# Loop swaps in a nanobody against a WXG protein

The target belongs to the "proteins of 100 residues with WXG" from Eubacteriales, and its sequence, possibly a single domain, is: MSESVIRKLDTSKMDAAIKAFSEGVKEYNNIRTTVKLATTNLFLDWSGKGRNAFEKDYEAIYIQLKDIEDILYELYNALVDGLSAYISSDEALNKKMTR

The starting nanobody, numbered sequentially along its chain, is: DVQLVESGGGLVQAGGSLRVSCAASGRTLRTYTIGWFRQAPGKEREFVAAINWGVGITYYADSVKGRFTISRDSAKNTVYLQMNSLKPEDTAVYYCAAVRGFRSRDIPIPSEYDYWGQGTQVTVSS

Structure prediction before any mutation:
């Protein structure tokens, strides 16, 4: 097997890293939804102007939590696209080398 | 281009079970979210369930939580919706839809999805 130049990557290590990242995104999603459930349950037993003010602040913060989750998904997509690009380039080089 | 083909619809008695399938082709789904929507006669298309293919996060409408399960089979490039404890209110055309990227909303919106199947009819009789 010929050794790759500077572009060759261990795709099994890249795939493992992508899987680890996806587990992190999933854990973030679990935290965000747990916070939403706990807050929703709090609102069931709470009334008054203080509750309404907190609910407004929470909704704004919750939007920010969802934005962070979307950013994490964008990073996941970039990692997957990067791996796919490396695999395609490596296959093309390998094909030329075996002709 | 992602192409989606639904199957598995049919007539079932209330309290019964049915599984619908969405076979995807055209590209890898690893960066896609696949969802099920349904439309009853005279109503707007509404969200049922979705799964982010690569990460495995699932989403459910409140009306189906505990009764429906969304899952995927990577070898067949297919998403399943297992529907248990069916009610007449579940009668609708079920559509499979896909979008590249992620939707972090609790209730996905149909306009966010780029690819749609032709639908499969599910009818629940009392």
């Amino acid at each position: 097997m010929s050794e790759s130049v500077i572009r060759k990557l261990d795709t099994s290590k890249m795939d493992a890293a992508i899987k680890a990242f996806s587990e992190g995104v999933k854990e973030y999603n679990n935290i965000r939804t747990t916070v939403k459930l706990a807050t929703t349950n709090l609102f069931l037993d709470w009334s008054g102007k203080g509750r309404n003010a907190f609910e407004k602040d929470y909704e704004a913060i919750y939007i920010q939590l969802k934005d962070i989750e979307d950013i994490l998904y964008e990073l996941y997509n970039a990692l997957v696209d990067g791996l796919s690009a490396y695999i395609s380039s490596d296959e093309a080089l390998n094909k030329k080398m075996t002709r | 281009d992602v192409q989606l083909v639904e199957s598995g619809g049919g007539l079932v008695q209330a309290g019964g079970s049915l599984r619908v399938s969405c076979a995807a082709s055209g590209r890898t789904l690893r960066t896609y979210t696949i969802g099920w929507f349904r439309q009853a006669p005279g109503k707007e298309r509404e969200f049922v369930a979705a799964i982010n293919w690569g990460v495995g996060i699932t989403y459910y409408a409140d009306s189906v939580k505990g009764r429906f399960t969304i899952s995927r089979d990577s070898a067949k490039n297919t998403v399943y919706l297992q529907m248990n404890s069916l009610k007449p209110e579940d009668t609708a055309v079920y559509y499979c839809a896909a979008v590249r990227g992620f939707r972090s909303r609790d209730i996905p919106i149909p306009s966010e999805y780029d690819y749609w199947g032709q639908g499969t009819q599910v009818t629940v009789s009392s």

Every structure and binding effect described here is computed rather than measured.

## The CDR3 and CDR2 loops

With F102->L and R105->G in CDR3, the binder is predicted to bind the target about as readily as before. Neither version can be placed reliably on the target, so the comparison says little about these positions. The starting design remains the parent sequence, the one on which the next swaps are made.

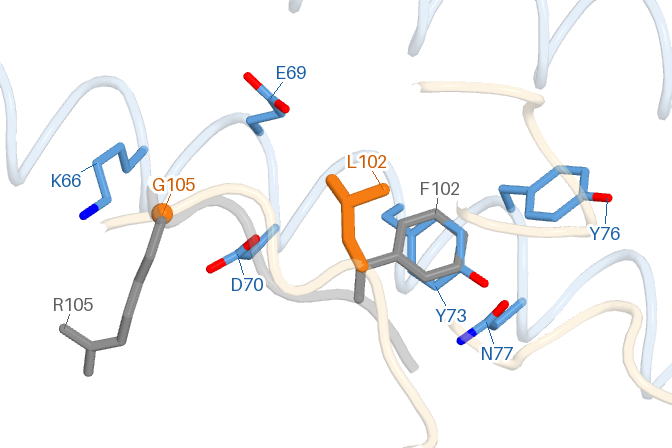
F102->L and R105->G near target D70 and Y73, with old side chains in gray, new ones in orange and target residues in blue. The close-ups each come from a single predicted structure, whose polar contacts are dashed; the discussion ignores those that don't recur across predictions.

The thing to know about N52->S, G54->E and R103->K is that together they greatly strengthen the predicted interaction. A defined complex now appears. In CDR2, S52 rests against target Y73, and E54 lies along target Y76 and hydrogen-bonds to it, while K103 in CDR3 only grazes target D70. Glutamate plausibly supplies reach and a hydrogen-bond acceptor that glycine lacks, although the gain belongs to the group. All three swaps enter the parent sequence.

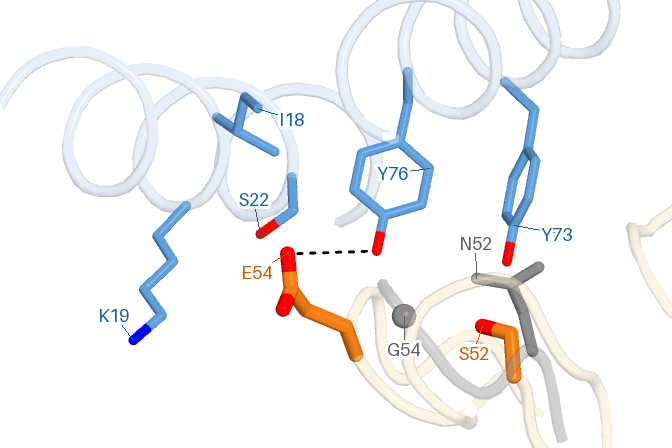
G54->E and N52->S with target S22, Y73 and Y76.

For I57->S with G101->R, the computed consequence for complex formation is a large loss. In the parent, I57 lies against target K26, N29 and Y73, and G101 skims target Y73 and N77. Serine may offer too little nonpolar surface, or arginine may crowd the target helix. The variant has no dependable placement to distinguish these explanations, and it is dropped.

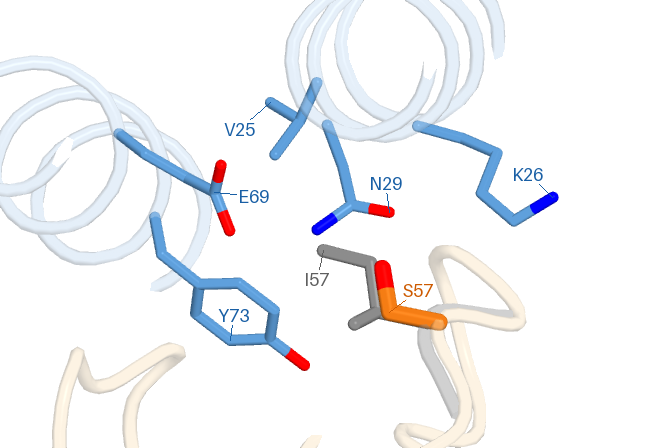
I57->S overlaid on the parent's pose, with target K26, N29 and Y73.

Here E54->D, G56->D, R100->Q and S104->G sharply lower predicted binding. The parent's E54 hydrogen-bonds to target Y76, R100 forms a salt bridge with target D81, and S104 bonds to target D70 through both backbone and side chain. G56 just brushes target K26. Shortening the acid, removing the positive charge and deleting the hydroxyl could each contribute, but the modelled complex becomes too uncertain to tell. The parent is kept.

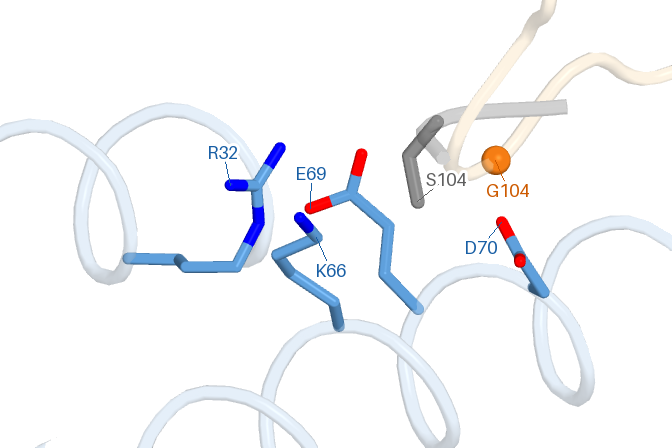
S104->G overlaid on the parent's pose, with target K66, E69 and D70.

## CDR1 and the neighboring loops

For the variant with R30->Q, G56->F and F102->Y, the interface is predicted to bind far worse. R30 in CDR1 normally pairs with target D15, leans on target V80 and makes a backbone hydrogen bond to target Y76. Neutral glutamine cannot replace that salt bridge. The other swaps add bulk beside target K26 and where F102 meets target Y73, so crowding is also possible. No clear binding arrangement emerges, and the parent stands.

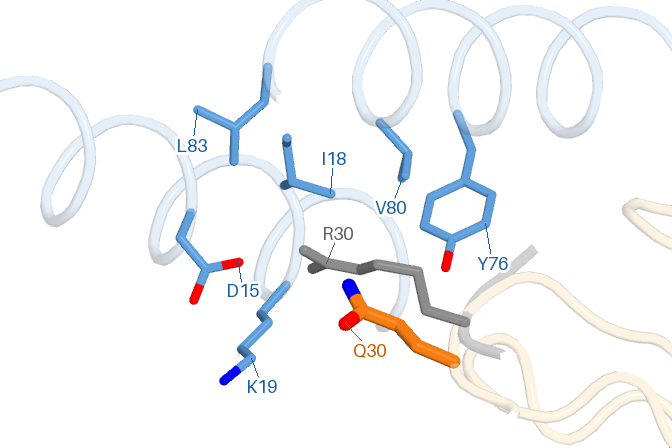
R30->Q overlaid on the parent's pose, with target D15, Y76 and V80.

Judged against the parent sequence, E54->G with S104->A confers greatly diminished binding in the prediction. Glycine removes the side chain that engages target Y76, and alanine removes the hydroxyl that bonds to target D70. The binder no longer finds a reliable position, and the pair is discarded.

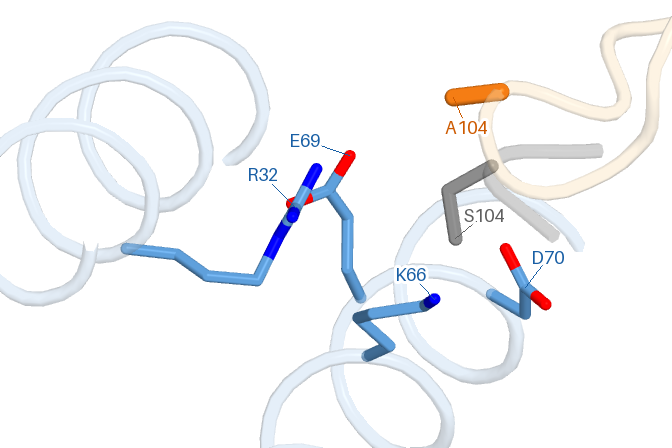
S104->A overlaid on the parent's pose, with target R32, K66, E69 and D70.

Carrying G101->H and S104->A, the binder is predicted to bind the target more readily. A104 retains the backbone hydrogen bond to target D70, while H101 has no persistent partner in this model. Elsewhere, R100 gains a backbone hydrogen bond to target N77, K103 settles against target D70 and R105 reaches target I63, as I57 and F102 leave target Y73. This suggests a reseating of CDR3. Since the serine hydroxyl is dispensable here, E54->G is the likelier cause of the previous loss, unless histidine is compensating. Both swaps are carried forward.

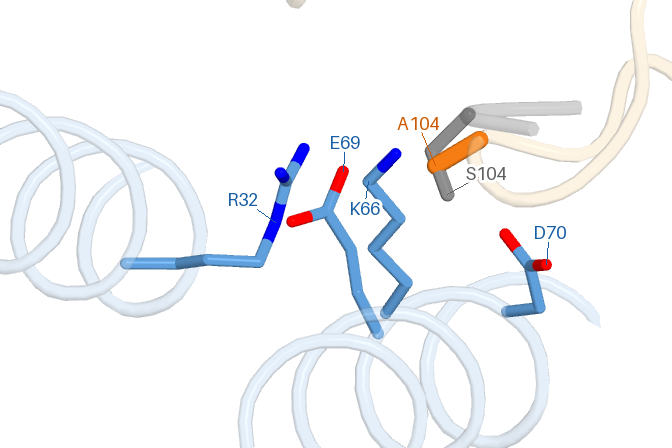
S104->A with target K66, E69 and D70.

The main point about R30->E with T31->I is that it greatly weakens the predicted interaction, leaving the complex ill-defined. Glutamate puts a negative charge where R30 pairs with target D15, probably turning attraction into repulsion. Isoleucine also removes a hydroxyl and adds bulk where T31 meets target N77 and V80. The parent is unchanged.

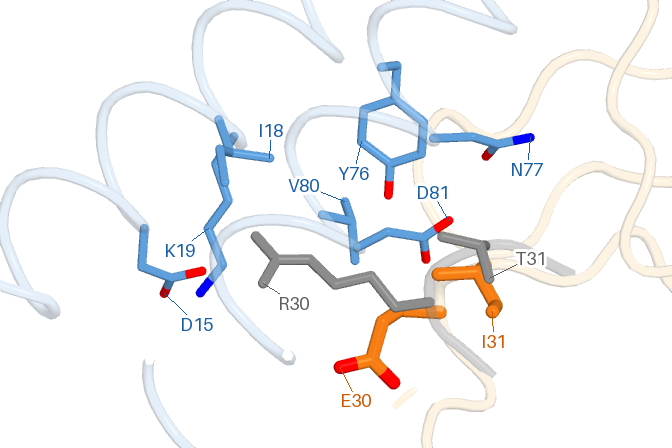
R30->E and T31->I overlaid on the parent's pose, with target D15, N77, V80 and D81.

The predicted effect of R30->W, S52->W and I57->Q on complex formation is a large loss. Tryptophan cannot form R30's salt bridge with target D15, and it may not fit where the small S52 meets target Y73. Glutamine replaces I57's nonpolar contact with target K26 and N29 with a more polar side chain. Without a trustworthy model of the complex, these costs cannot be separated. None of the swaps is kept.

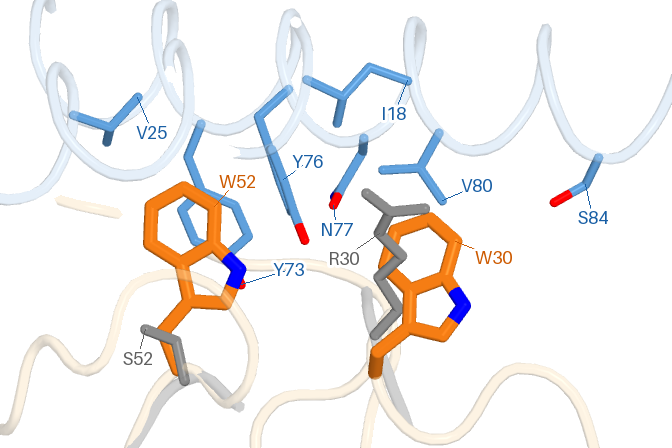
R30->W and S52->W overlaid on the parent's pose, with target V25, Y73, Y76 and V80.

Here R30->V and I57->Y lower predicted binding steeply, and the binder's placement becomes uncertain. Valine is nonpolar like target V80, but has neither the length nor the charge to pair with target D15. Tyrosine may be too large for the spot I57 occupies beside target K26 and N29. The parent stays.

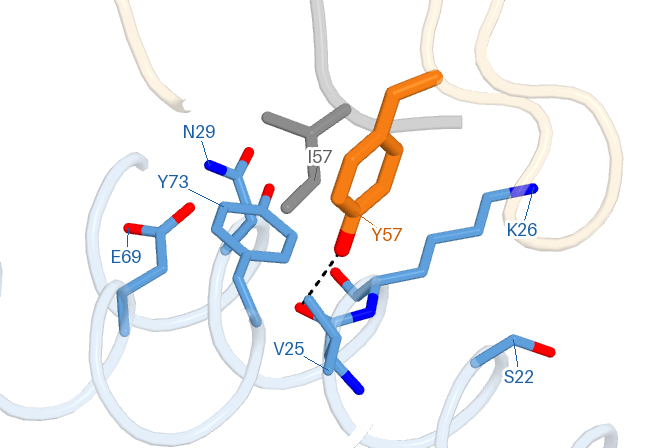
I57->Y with target K26, N29 and Y73.

## Along the target helix bearing D70 and D81

For the variant with Y32->F, Y59->K and K103->R, the interface is predicted to bind much as before. F32 grazes target Y73 as tyrosine did, and R103 takes over lysine's contact with target D70. K59 loses tyrosine's faint contact with target E69, despite their opposite charges. New contacts form between T31 and target Y76, the G56 backbone and target K26, and F102 and target Y73, without a net benefit. These positions appear tolerant of such swaps, and the parent is retained.

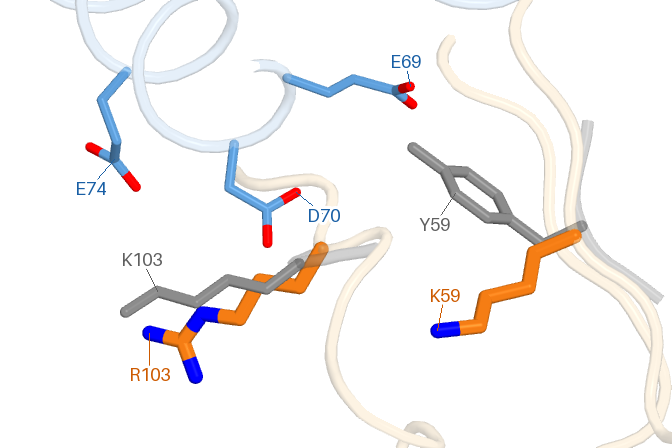
K103->R and Y59->K with target E69, D70 and E74.

Compared with the parent sequence, T31->N, F102->I, I107->Y and I109->P confer improved predicted binding. Where threonine simply rested on target N77 and V80, N31 hydrogen-bonds to target N77 and D81 and lies against target Y76 and V80. Its amide can both donate and accept hydrogen bonds, which suits this polar patch. R30 adds a bond to the backbone of target D15 and contact with target I18, and E54 reaches target S22, while R100 loses its backbone bond to target N77.

The three CDR3 positions make no lasting target contact before or after. N31 is thus the most direct explanation, though an effect on loop shape cannot be excluded. All four swaps join the parent sequence.

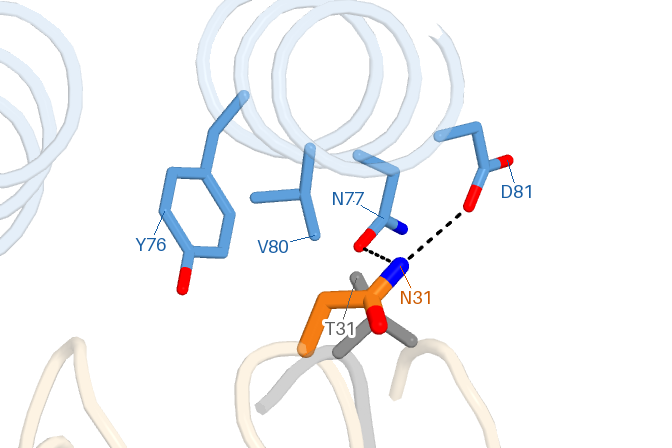
T31->N with target Y76, N77, V80 and D81.

Given N31->D and I57->S, the binder is expected to bind the target far less readily. Aspartate has nearly the shape of asparagine, but loses its hydrogen-bond donor and places a negative charge beside target D81. Serine again shrinks I57, which in this parent touches target K26, N29 and Y73. Either could explain why no convincing complex forms, and both are set aside.

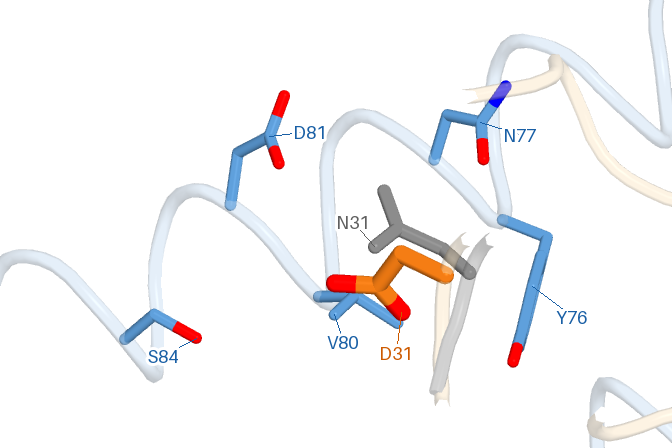
N31->D overlaid on the parent's pose, with target N77, V80 and D81.

What matters about A104->V with R105->N is that it greatly weakens the predicted interaction. In the parent, A104 touches target K66, R105 lies against target I63 and D67 with a salt bridge to the latter, and both make backbone hydrogen bonds to target D70. V104 merely leans on target D70, and N105 disengages.

H101 picks up target N77 and D81, and I102 meets target Y73, but N31 loses its bond to target N77, and S52 and V55 leave target Y73. Disturbing this part of CDR3 therefore seems to shift all three loops. The parent is kept.

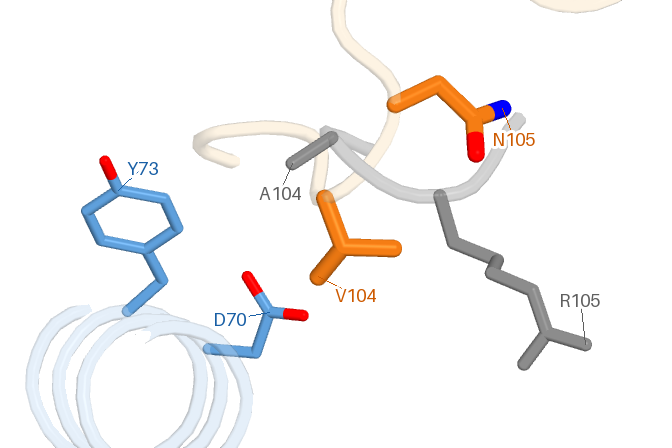
A104->V and R105->N with target D70 and Y73, the old binder overlaid on the new pose.

## The acidic residues across the site

For R30->W, G56->Y, H101->E and K103->H, the modelled consequence for complex formation is a large loss. The parent's H101 now sits against target D70, Y73 and E74 and hydrogen-bonds to the last, so glutamate would land between like charges. The swaps also remove R30's charge near target D15, largely neutralize position 103 beside target D70 and add a ring near target K26. The complex is too uncertain to single out a cause, and the variant is dropped.

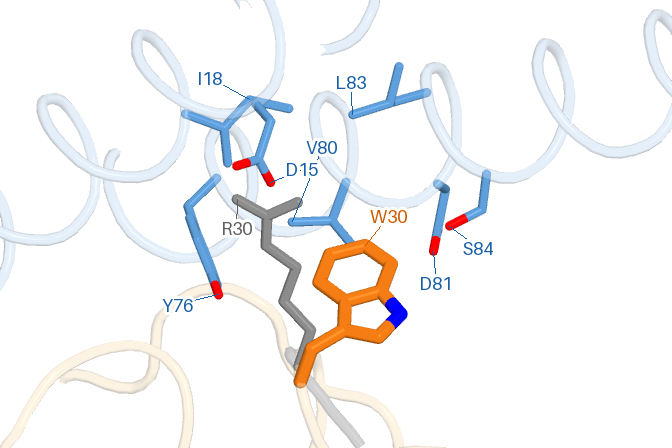
R30->W overlaid on the parent's pose, with target D15, I18 and V80.

Here N31->H, R100->Y and K103->R greatly lower predicted binding, with no reliable placement remaining. R103 was tolerated earlier beside target D70, so suspicion falls on the other two. Histidine may not reproduce N31's hydrogen bonds to target N77 and D81, and tyrosine cannot replace R100's salt bridge with target D81. The parent stands.

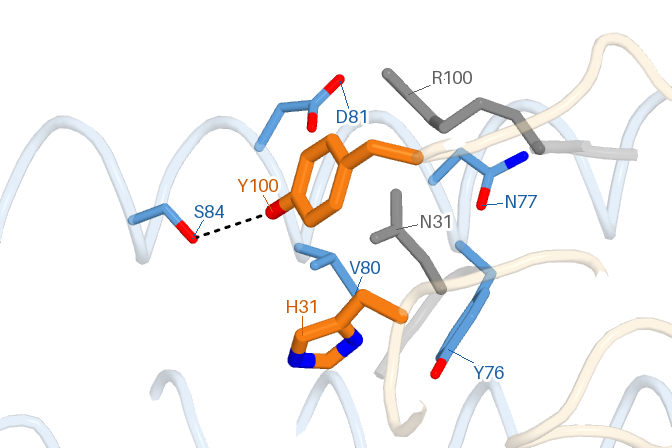
N31->H and R100->Y with target N77, V80 and D81.

For the variant with S52->T and R100->D, the computed interface binds far worse. T52 loses serine's contact with target Y73, and D100 makes no stable contact, as would be expected if target D81 repels it. N31 also loses target Y76 and its bond to target N77, and R30 loses its bond to the backbone of target D15. New contacts of I102 with target Y73 and A104 with target D70 do not compensate. Neither swap is retained.

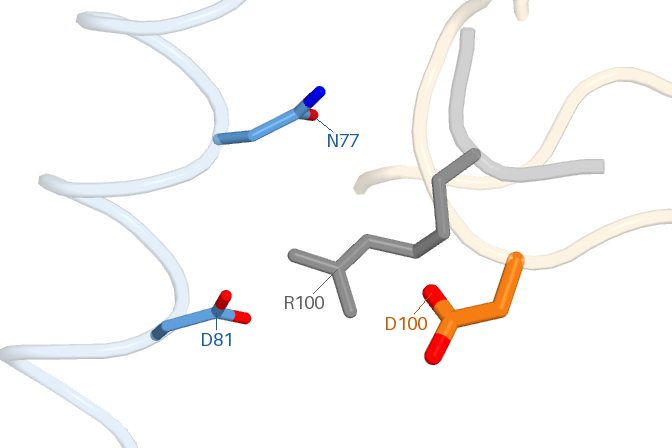
R100->D with target N77 and D81.

Set against the parent sequence, R30->D with R105->K confers much weaker predicted binding and an ill-defined complex. Aspartate reverses the charge facing target D15. Lysine preserves the charge facing target D67, although it has less reach and fewer hydrogen-bond donors than arginine. The reversal is the more obvious suspect, but lysine is not tested alone. The parent is unchanged.

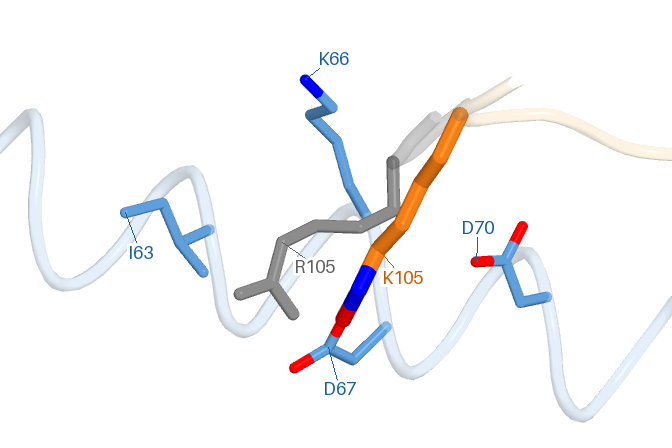
R105->K with target I63, K66, D67 and D70.

With R30->N, S52->T and R105->N, the binder is predicted to bind the target far less readily. N30 keeps only the backbone hydrogen bond to target Y76. N105 keeps its backbone bond to target D70 and engages target K66, but gives up target I63 and D67. T52 still touches target Y73, so threonine can fit there.

G56 gains a backbone bond to target K26, while E54 loses target S22 and its bond to target Y76, and I57 leaves target Y73. The backbone bonds at positions 30 and 105 survive while both salt bridges vanish, suggesting that the arginine side chains matter. The variant is not adopted.

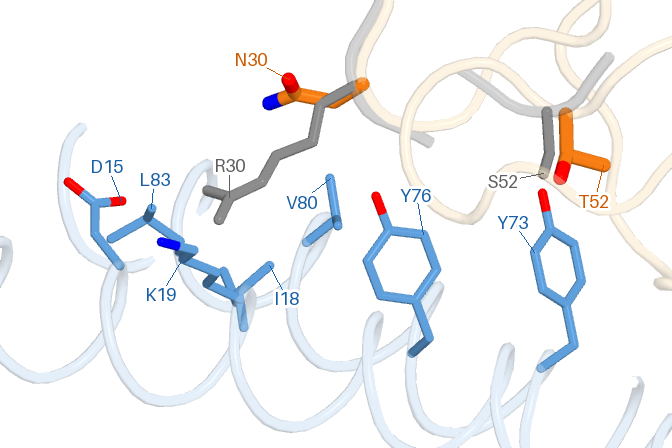
R30->N and S52->T with target D15, Y73, Y76 and V80.

## The resulting design and the target's preferences

The best design overall carries T31->N, N52->S, G54->E, G101->H, F102->I, R103->K, S104->A, I107->Y and I109->P. It has a confidently modelled interface and is predicted to bind far better than the start.

Its sequence is: DVQLVESGGGLVQAGGSLRVSCAASGRTLRNYTIGWFRQAPGKEREFVAAISWEVGITYYADSVKGRFTISRDSAKNTVYLQMNSLKPEDTAVYYCAAVRHIKARDYPPPSEYDYWGQGTQVTVSS

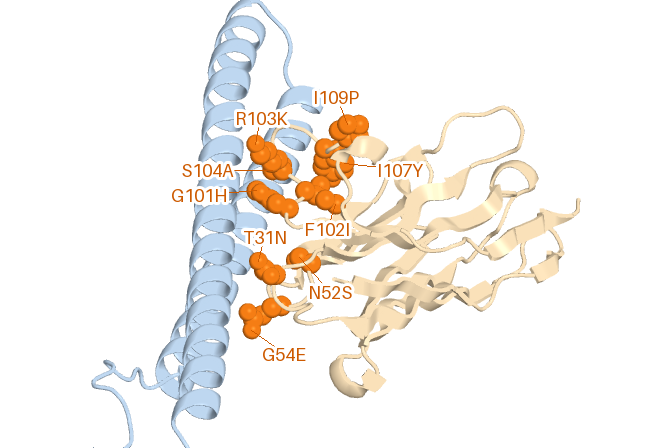
The final complex, with the target in pale blue, the binder in pale orange and side chains that differ from the start as orange spheres.

The predictions favor a binder that meets this helical target's acidic residues with long, positively charged side chains: R30 for target D15, R100 for target D81 and R105 for target D67. They also favor a neutral amide at position 31 for target N77 and D81. In CDR3, H101 bonds to target E74, and a small A104 accompanies backbone bonding to target D70. Lysine or arginine serves at position 103.

Around target Y73 and Y76, the favored arrangement is a small S52, a hydrogen-bonding E54 and the nonpolar V55 and I57, which also cover target K26. T33 adds a hydrogen bond to target Y73, although neither T33 nor V55 is varied.

The predictions argue against acids at binder positions 30, 31, 100 and 101, against replacing the three arginines or I57, against shortening E54, and against large rings at 52 or 56. Because every step combines swaps, these preferences are inferences, best supported where the same position recurs, as with R30.